Biochemist: The target is a DUF2384 domain-containing protein from Burkholderiales.

Target sequence: MLDIQLSPDGAPTNNVPLLQGLMALVARAGAMGFMDSERITNLDAKTIARVVGALQEQKLASRMPLDIAPLMRTDAGDLDAATAKRMEAAVGELVNALGQSPAPASEWAAMREVLGDESLCKLVGVSATSLRRYASNGRSTPQAVAERLHWVAMVVADLSGAYNTFGIRRWFERPRPQLDGKSPREALGENWHVDSPVAERVRLLAAVLSGAQPLAA

Starting minibinder: MEDMNKKEMLKLLEKIDKNFDKKELKKLGVTKDMLKLIIKMIKGMDEEDYKDMIPGSGSSGPYASAFYLFLVNLEKQKDDVLKKLKKK

Predicted structure:
Amino acid sequence: MLDIQLSPDGAPTNNVPLLQGLMALVARAGAMGFMDSERITNLDAKTIARVVGALQEQKLASRMPLDIAPLMRTDAGDLDAATAKRMEAAVGELVNALGQSPAPASEWAAMREVLGDESLCKLVGVSATSLRRYASNGRSTPQAVAERLHWVAMVVADLSGAYNTFGIRRWFERPRPQLDGKSPREALGENWHVDSPVAERVRLLAAVLSGAQPLAA
Amino acid sequence: MEDMNKKEMLKLLEKIDKNFDKKELKKLGVTKDMLKLIIKMIKGMDEEDYKDMIPGSGSSGPYASAFYLFLVNLEKQKDDVLKKLKKK
């Protein structure tokens, strides 16, 4: 699901800030489980249209819909500067809205697919039984768990800009000097809070690696 | 160029950023802004993260695919790039 490839010949635009925003939008929507089970193979105008449609179903884009028509034209690579700027701003607003909108009902399935149940349980701090219960909507996800799940989804989205699912799993397990020799999973530990200093350090490591800077995010 | 470590790649990219104009960067398939972003991204990686991003590692994703395209263009034009940088 999150193994989206940027085709050399199929990029939706040559405008770098807009392209980065579109990648972030697609990655976050995918990590949040808003995309269908259909495989997304390329970052292209069709994929952007599917993401925008999925976000409208979630009522996140209904107030300020992104106009993708300029990306569907044959020569979309050279958008005029004013259009590119407006699109970049609209995309940025959507990316930020996703970052502030925990969606556990769909995030469980997406994160289970990317990380597998064992690793996800360890990261989020739930038992396998509880994971299955929450993921099947057998019970509402507690707020603290939903916040950790969403945090994991946002980090996964950042990492998917650089790595496939195999690389993402390795990233969480690799010991790092910046974490005193601990892996990100070990550094977070159990029952961690999304606002803790260690969570912020791990988040920043992911943001730097994917090219998503605090200024860009 | 896939044999270069992080330090060697950054040294090369910074020389390209300093010495190449827009037309020359366009021939490499990169804008000035994109090159600066690539440099910033690589600076933020440790060696193992860098190696996992390299095409052929089995771990690279879509953003690394854009970087891979740049590396392919750079390899195709390697002799011209190195010749220009030696003039400096």

Structural biologist: Every structure and outcome here is a computed prediction, with no experimental measurement behind it.

Biochemist: What does M41I/D46S/L69N do?

Structural biologist: It is predicted to boost binding greatly and becomes the baseline. Binder Met41 only grazes target Leu209, whereas the branched Ile41 rests against Leu209 and Gly211, perhaps fitting more snugly. Binder Asn69 gains contact with target Pro8. These changes may offset the lost salt bridge from binder Asp46 to target Arg176.

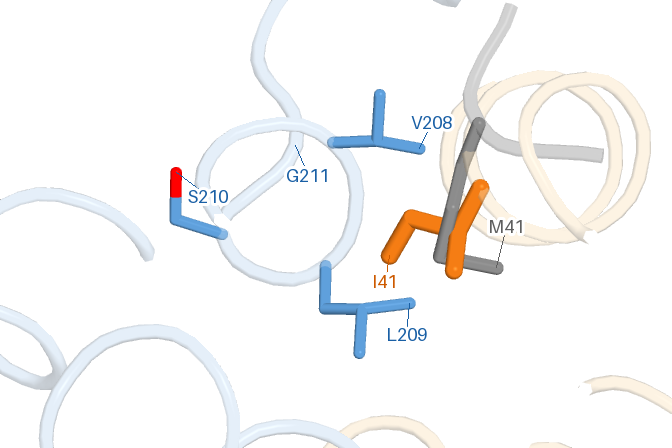
M41I near target Leu209 and Gly211, with the old side chain gray, the new one orange and target residues blue. Here and below, any dashes link polar atoms that lie close in one sampled model; the discussion ignores those that don't recur across predictions.

Biochemist: And G61S/P62M/Y63N?

Structural biologist: The predicted effect is strongly negative, with no reliable binding mode. In the baseline, binder Gly61 and Tyr63 form backbone hydrogen bonds with target Ile4 and Gly161 respectively, while binder Pro62 nestles against target Ile4, Leu6 and Met23. Flexible glycine beside rigid proline probably shapes this entry into helix 5.

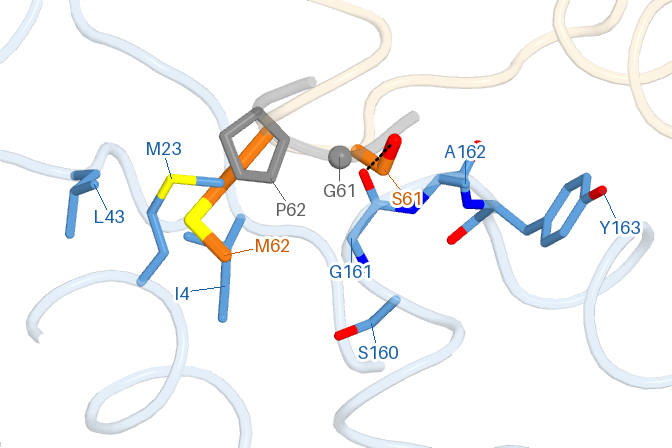
P62M and G61S near target Ile4, Met23 and Gly161.

Biochemist: How does D33E/G44T/S59P fare?

Structural biologist: It is more likely to bind, by the model, and becomes the baseline. Binder Thr44 supplies a side chain against target Val208, which glycine hardly reached. Binder Pro59 makes a backbone hydrogen bond to target Gln5, possibly by steadying its loop. Binder Glu33 touches target Val16, as aspartate did.

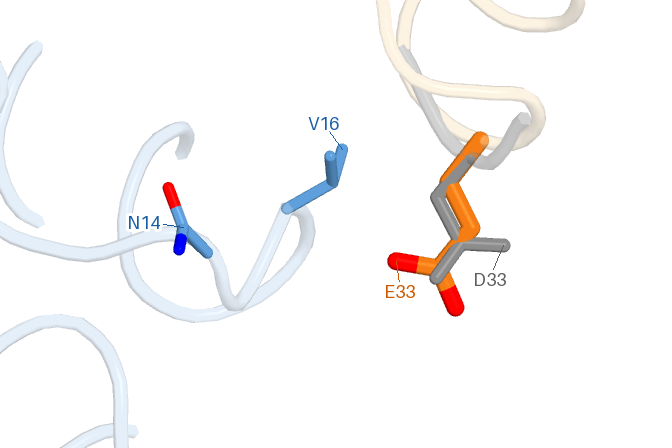
D33E beside target Asn14 and Val16.

Biochemist: What about S46F/E48D/P62S/Y63N?

Structural biologist: That is predicted to be very damaging, and the binder has no dependable placement. Binder Tyr63 normally lies against target Met23, Gly161 and Ser210, a span asparagine probably cannot cover. Binder Pro62 and Glu48, which contact target Ile4 and Arg174 respectively, also change, so the cause is uncertain.

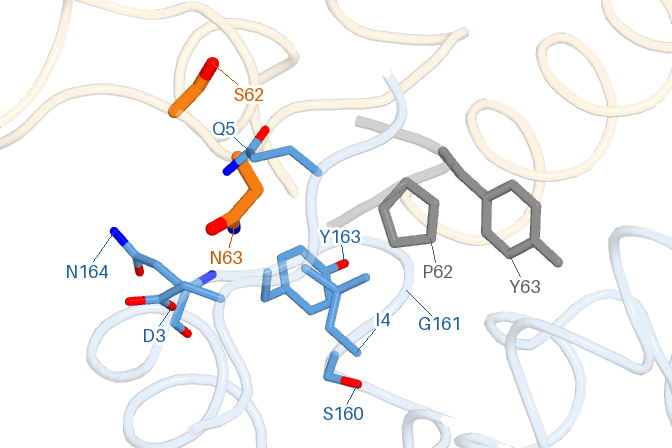
Y63N and P62S near target Ile4 and Gly161, with the variant laid onto the earlier pose.

Biochemist: What happens with M45F/D52S/Y63E?

Structural biologist: Binding is predicted to diminish sharply, again without a trustworthy pose. Serine cannot reproduce the salt bridges from binder Asp52 to target Arg170 and Arg174. Binder Glu63 also substitutes a charge for the ring beside target Met23, and binder Met45, which contacts target Tyr163, becomes bulkier. Any of these could contribute.

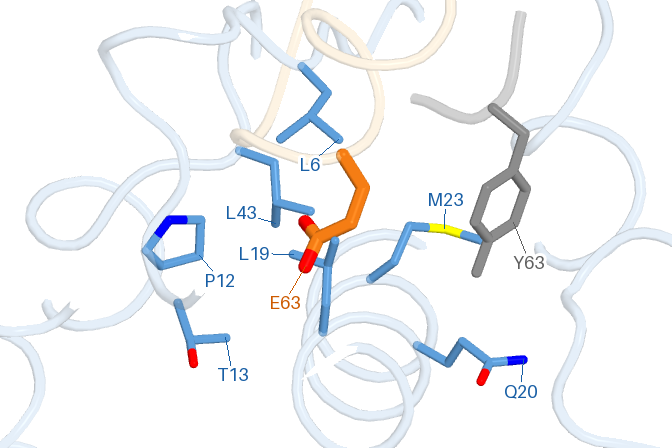
Y63E near target Gln20 and Met23, with the variant laid onto the earlier pose.

Biochemist: And E33D/T44Q/S60K/K78I?

Structural biologist: It is predicted to be harmful. Binder Ser60 hydrogen-bonds to target Asp3, but Lys60 merely brushes it despite their opposite charges, perhaps being too long. Binder Pro59 trades its bond with target Gln5 for one with Asn164, while binder positions 33 and 44 keep their partners.

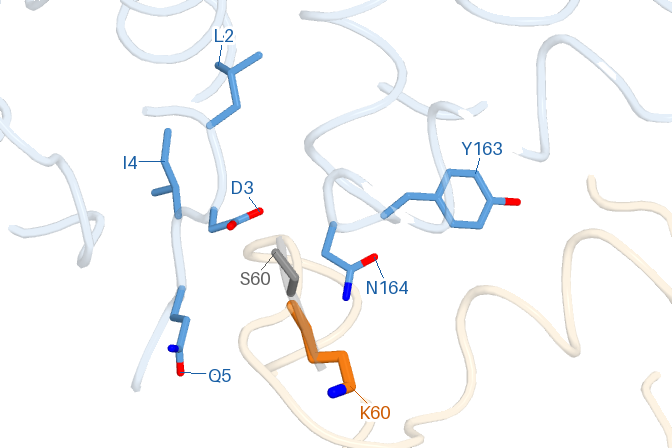
S60K near target Asp3, Gln5 and Asn164.

Biochemist: What does L37I/F70L/N73Q give?

Structural biologist: The predicted effect is positive, making this the baseline. Binder Ile37 leans on target Gln20 just as leucine did, and binder positions 70 and 73 have no lasting target contact before or after. The contacts do not explain the gain.

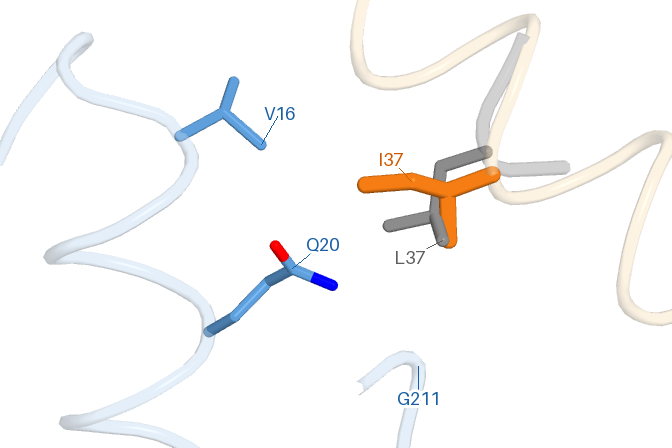
L37I near target Val16 and Gln20.

Biochemist: How about I41M/P59S/S65G?

Structural biologist: It is far less likely to bind, by the model. Binder Met41 contacts target Ala162, whereas isoleucine skimmed Val208, Leu209 and Gly211. Binder Ser59 loses the bond to target Gln5, Gly65 loses the one to target Leu6, and Gly61 lets go of target Ile4. The grip on the target's N-terminal loop appears to loosen.

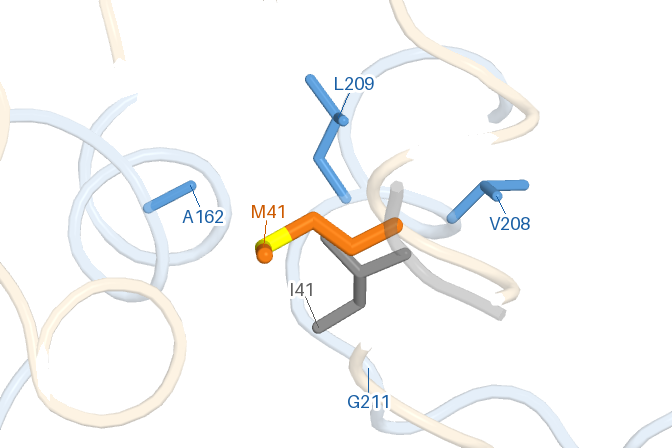
I41M near target Ala162, Leu209 and Gly211.

Biochemist: And I37L/I41M/M53L/S60T?

Structural biologist: This is predicted to be very harmful. The binder shifts, with its Met41 against target Ala162 and Leu209. Binder Thr60 bonds to the backbone of target Ala162, but binder Asp49 and Pro59 lose their hydrogen bonds to target Tyr163 and Gln5. Methionine at 41 again accompanies a setback, though never as the sole edit.

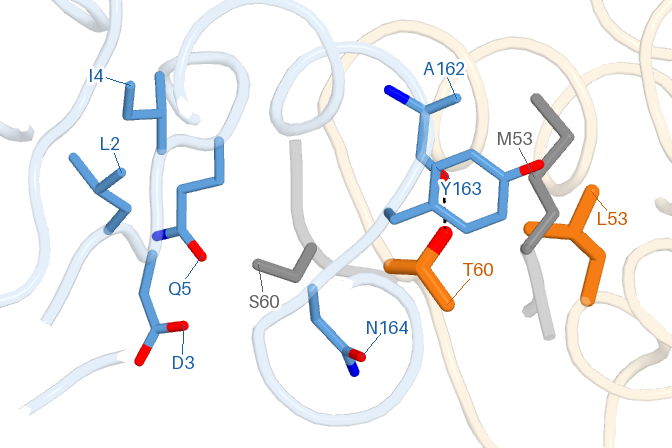
S60T and M53L near target Ala162, Tyr163 and Asn164.

Biochemist: What comes of D52Q/S60T/G61V?

Structural biologist: The predicted effect is heavily negative, and no convincing complex emerges. Glutamine removes the charge that pairs binder Asp52 with target Arg170 and Arg174. Branched valine may also restrict the backbone shape that lets binder Gly61 bond to target Ile4.

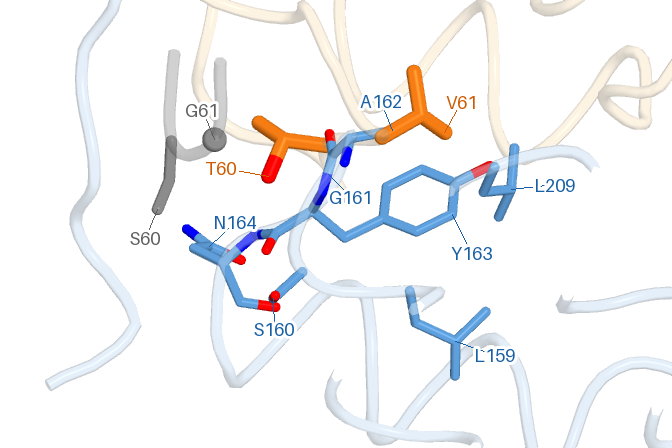
S60T and G61V near target Gly161, Ala162 and Tyr163, with the variant laid onto the earlier pose.

Biochemist: And M45V/D49I/M53L?

Structural biologist: It is predicted to be severely damaging, leaving the pose unresolved. Binder Asp49 forms salt bridges with target Arg174 and Arg176, which isoleucine cannot do. The shorter binder Val45 may also fall short of target Tyr163, which methionine reaches.

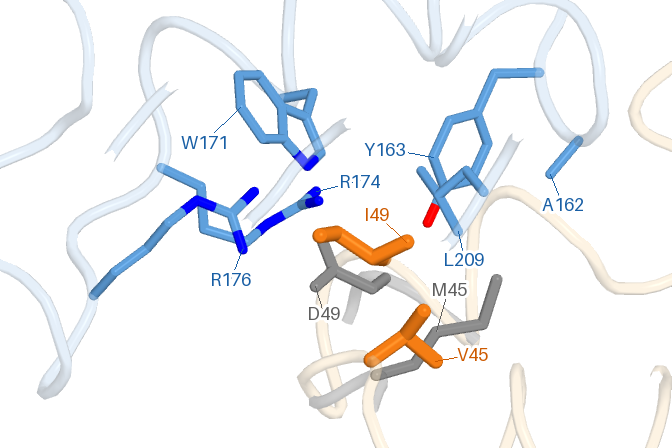
D49I and M45V near target Tyr163, Arg174 and Arg176, with the variant laid onto the earlier pose.

Biochemist: How does T44S/E48D/Y68V do?

Structural biologist: It is predicted to diminish binding substantially. Binder Ser44 and Asp48 still touch target Val208 and Arg174 respectively, and binder position 68 has no steady partner either way. Elsewhere, binder Pro59 and Gly61 lose their backbone bonds to target Gln5 and Ile4, although the contacts do not show why.

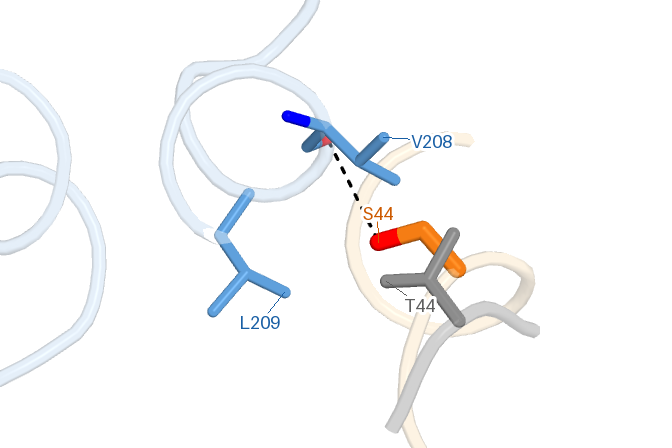
T44S beside target Val208 and Leu209.

Biochemist: What about V30I/T31L/L74I/D79P?

Structural biologist: That is predicted to be advantageous and becomes the baseline. Binder Thr31 scarcely meets target Val16, while the larger, nonpolar Leu31 settles against Asn14 and Val16. Binder Met34 also gains contact with target Met23. Extra hydrophobic packing is a plausible reason, as the other edited positions make no steady target contact.

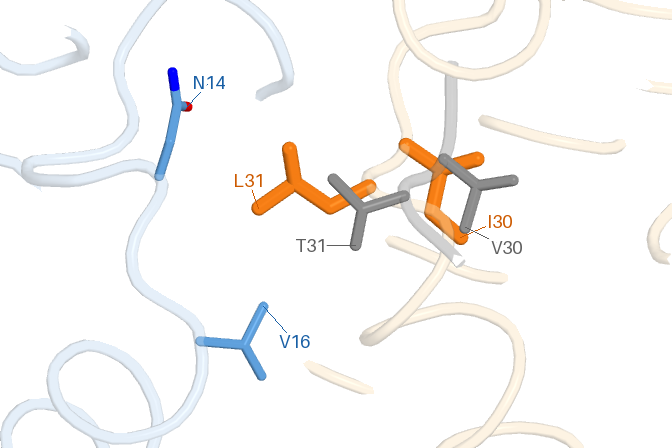
T31L and V30I near target Asn14 and Val16.

Biochemist: And L31V/P55S/G61N/S65K?

Structural biologist: The variant is much less likely to bind, by the model, and its placement is unreliable. It shortens binder Leu31 beside target Val16 and replaces binder Gly61 and Ser65, which hydrogen-bond to the backbone of target Ile4 and Leu6. Larger side chains may crowd that loop.

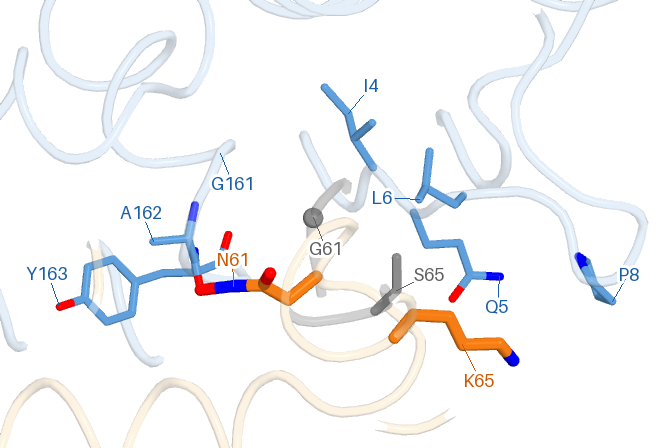
G61N and S65K near target Ile4, Gln5 and Leu6.

Biochemist: What does E48I/D49E/M53I/Y63E do?

Structural biologist: It is predicted to be highly harmful, and the binder moves. Its Glu63 keeps none of the tyrosine's contacts with target Gln20, Met23, Gly161, Ser210 and Gly211. Binder Glu49 retains a negative charge yet loses the salt bridges to target Arg174 and Arg176, so geometry may matter too. Binder Ile48 touches target Pro177 instead of Arg174.

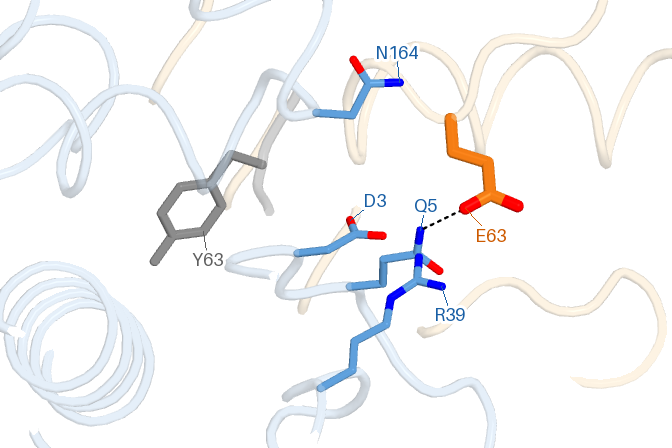
Y63E near target Asp3, Gln5 and Asn164, with the old binder laid onto the new pose.

Biochemist: Which design comes out best?

Structural biologist: The one combining M41I/D46S/L69N, D33E/G44T/S59P, L37I/F70L/N73Q and V30I/T31L/L74I/D79P. It has a confidently modelled interface and is predicted to bind far better than the starting design.

Final sequence: MEDMNKKEMLKLLEKIDKNFDKKELKKLGILKEMLKIIIKIIKTMSEEDYKDMIPGSGPSGPYASAFYNLLVQIEKQKPDVLKKLKKK

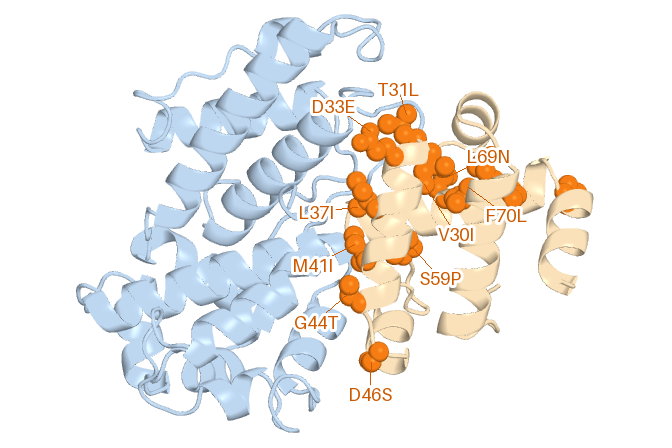
The whole final complex, with the target pale blue, the binder pale orange and side chains that differ from the start as orange spheres.

Biochemist: So what does this target want from a binder?

Structural biologist: The predictions favor aspartates at binder positions 49 and 52, facing target Arg170, Arg174 and Arg176. They favor the binder's Pro59-Ser60-Gly61-Pro62 stretch and small, polar Ser65 along target Asp3 to Leu6, with aromatic binder Tyr63 against target Met23, Gly161 and Ser210. Around this core, they favor nonpolar or branched side chains: binder Leu31 at target Val16, Ile41 at Gly211, Thr44 at Val208 and Met45 at Tyr163.

They disfavor replacing either aspartate, enlarging binder Gly61, swapping Pro62, putting asparagine or glutamate at 63, or returning 41 to methionine. Every variant combines several edits, so each single-position preference remains an inference.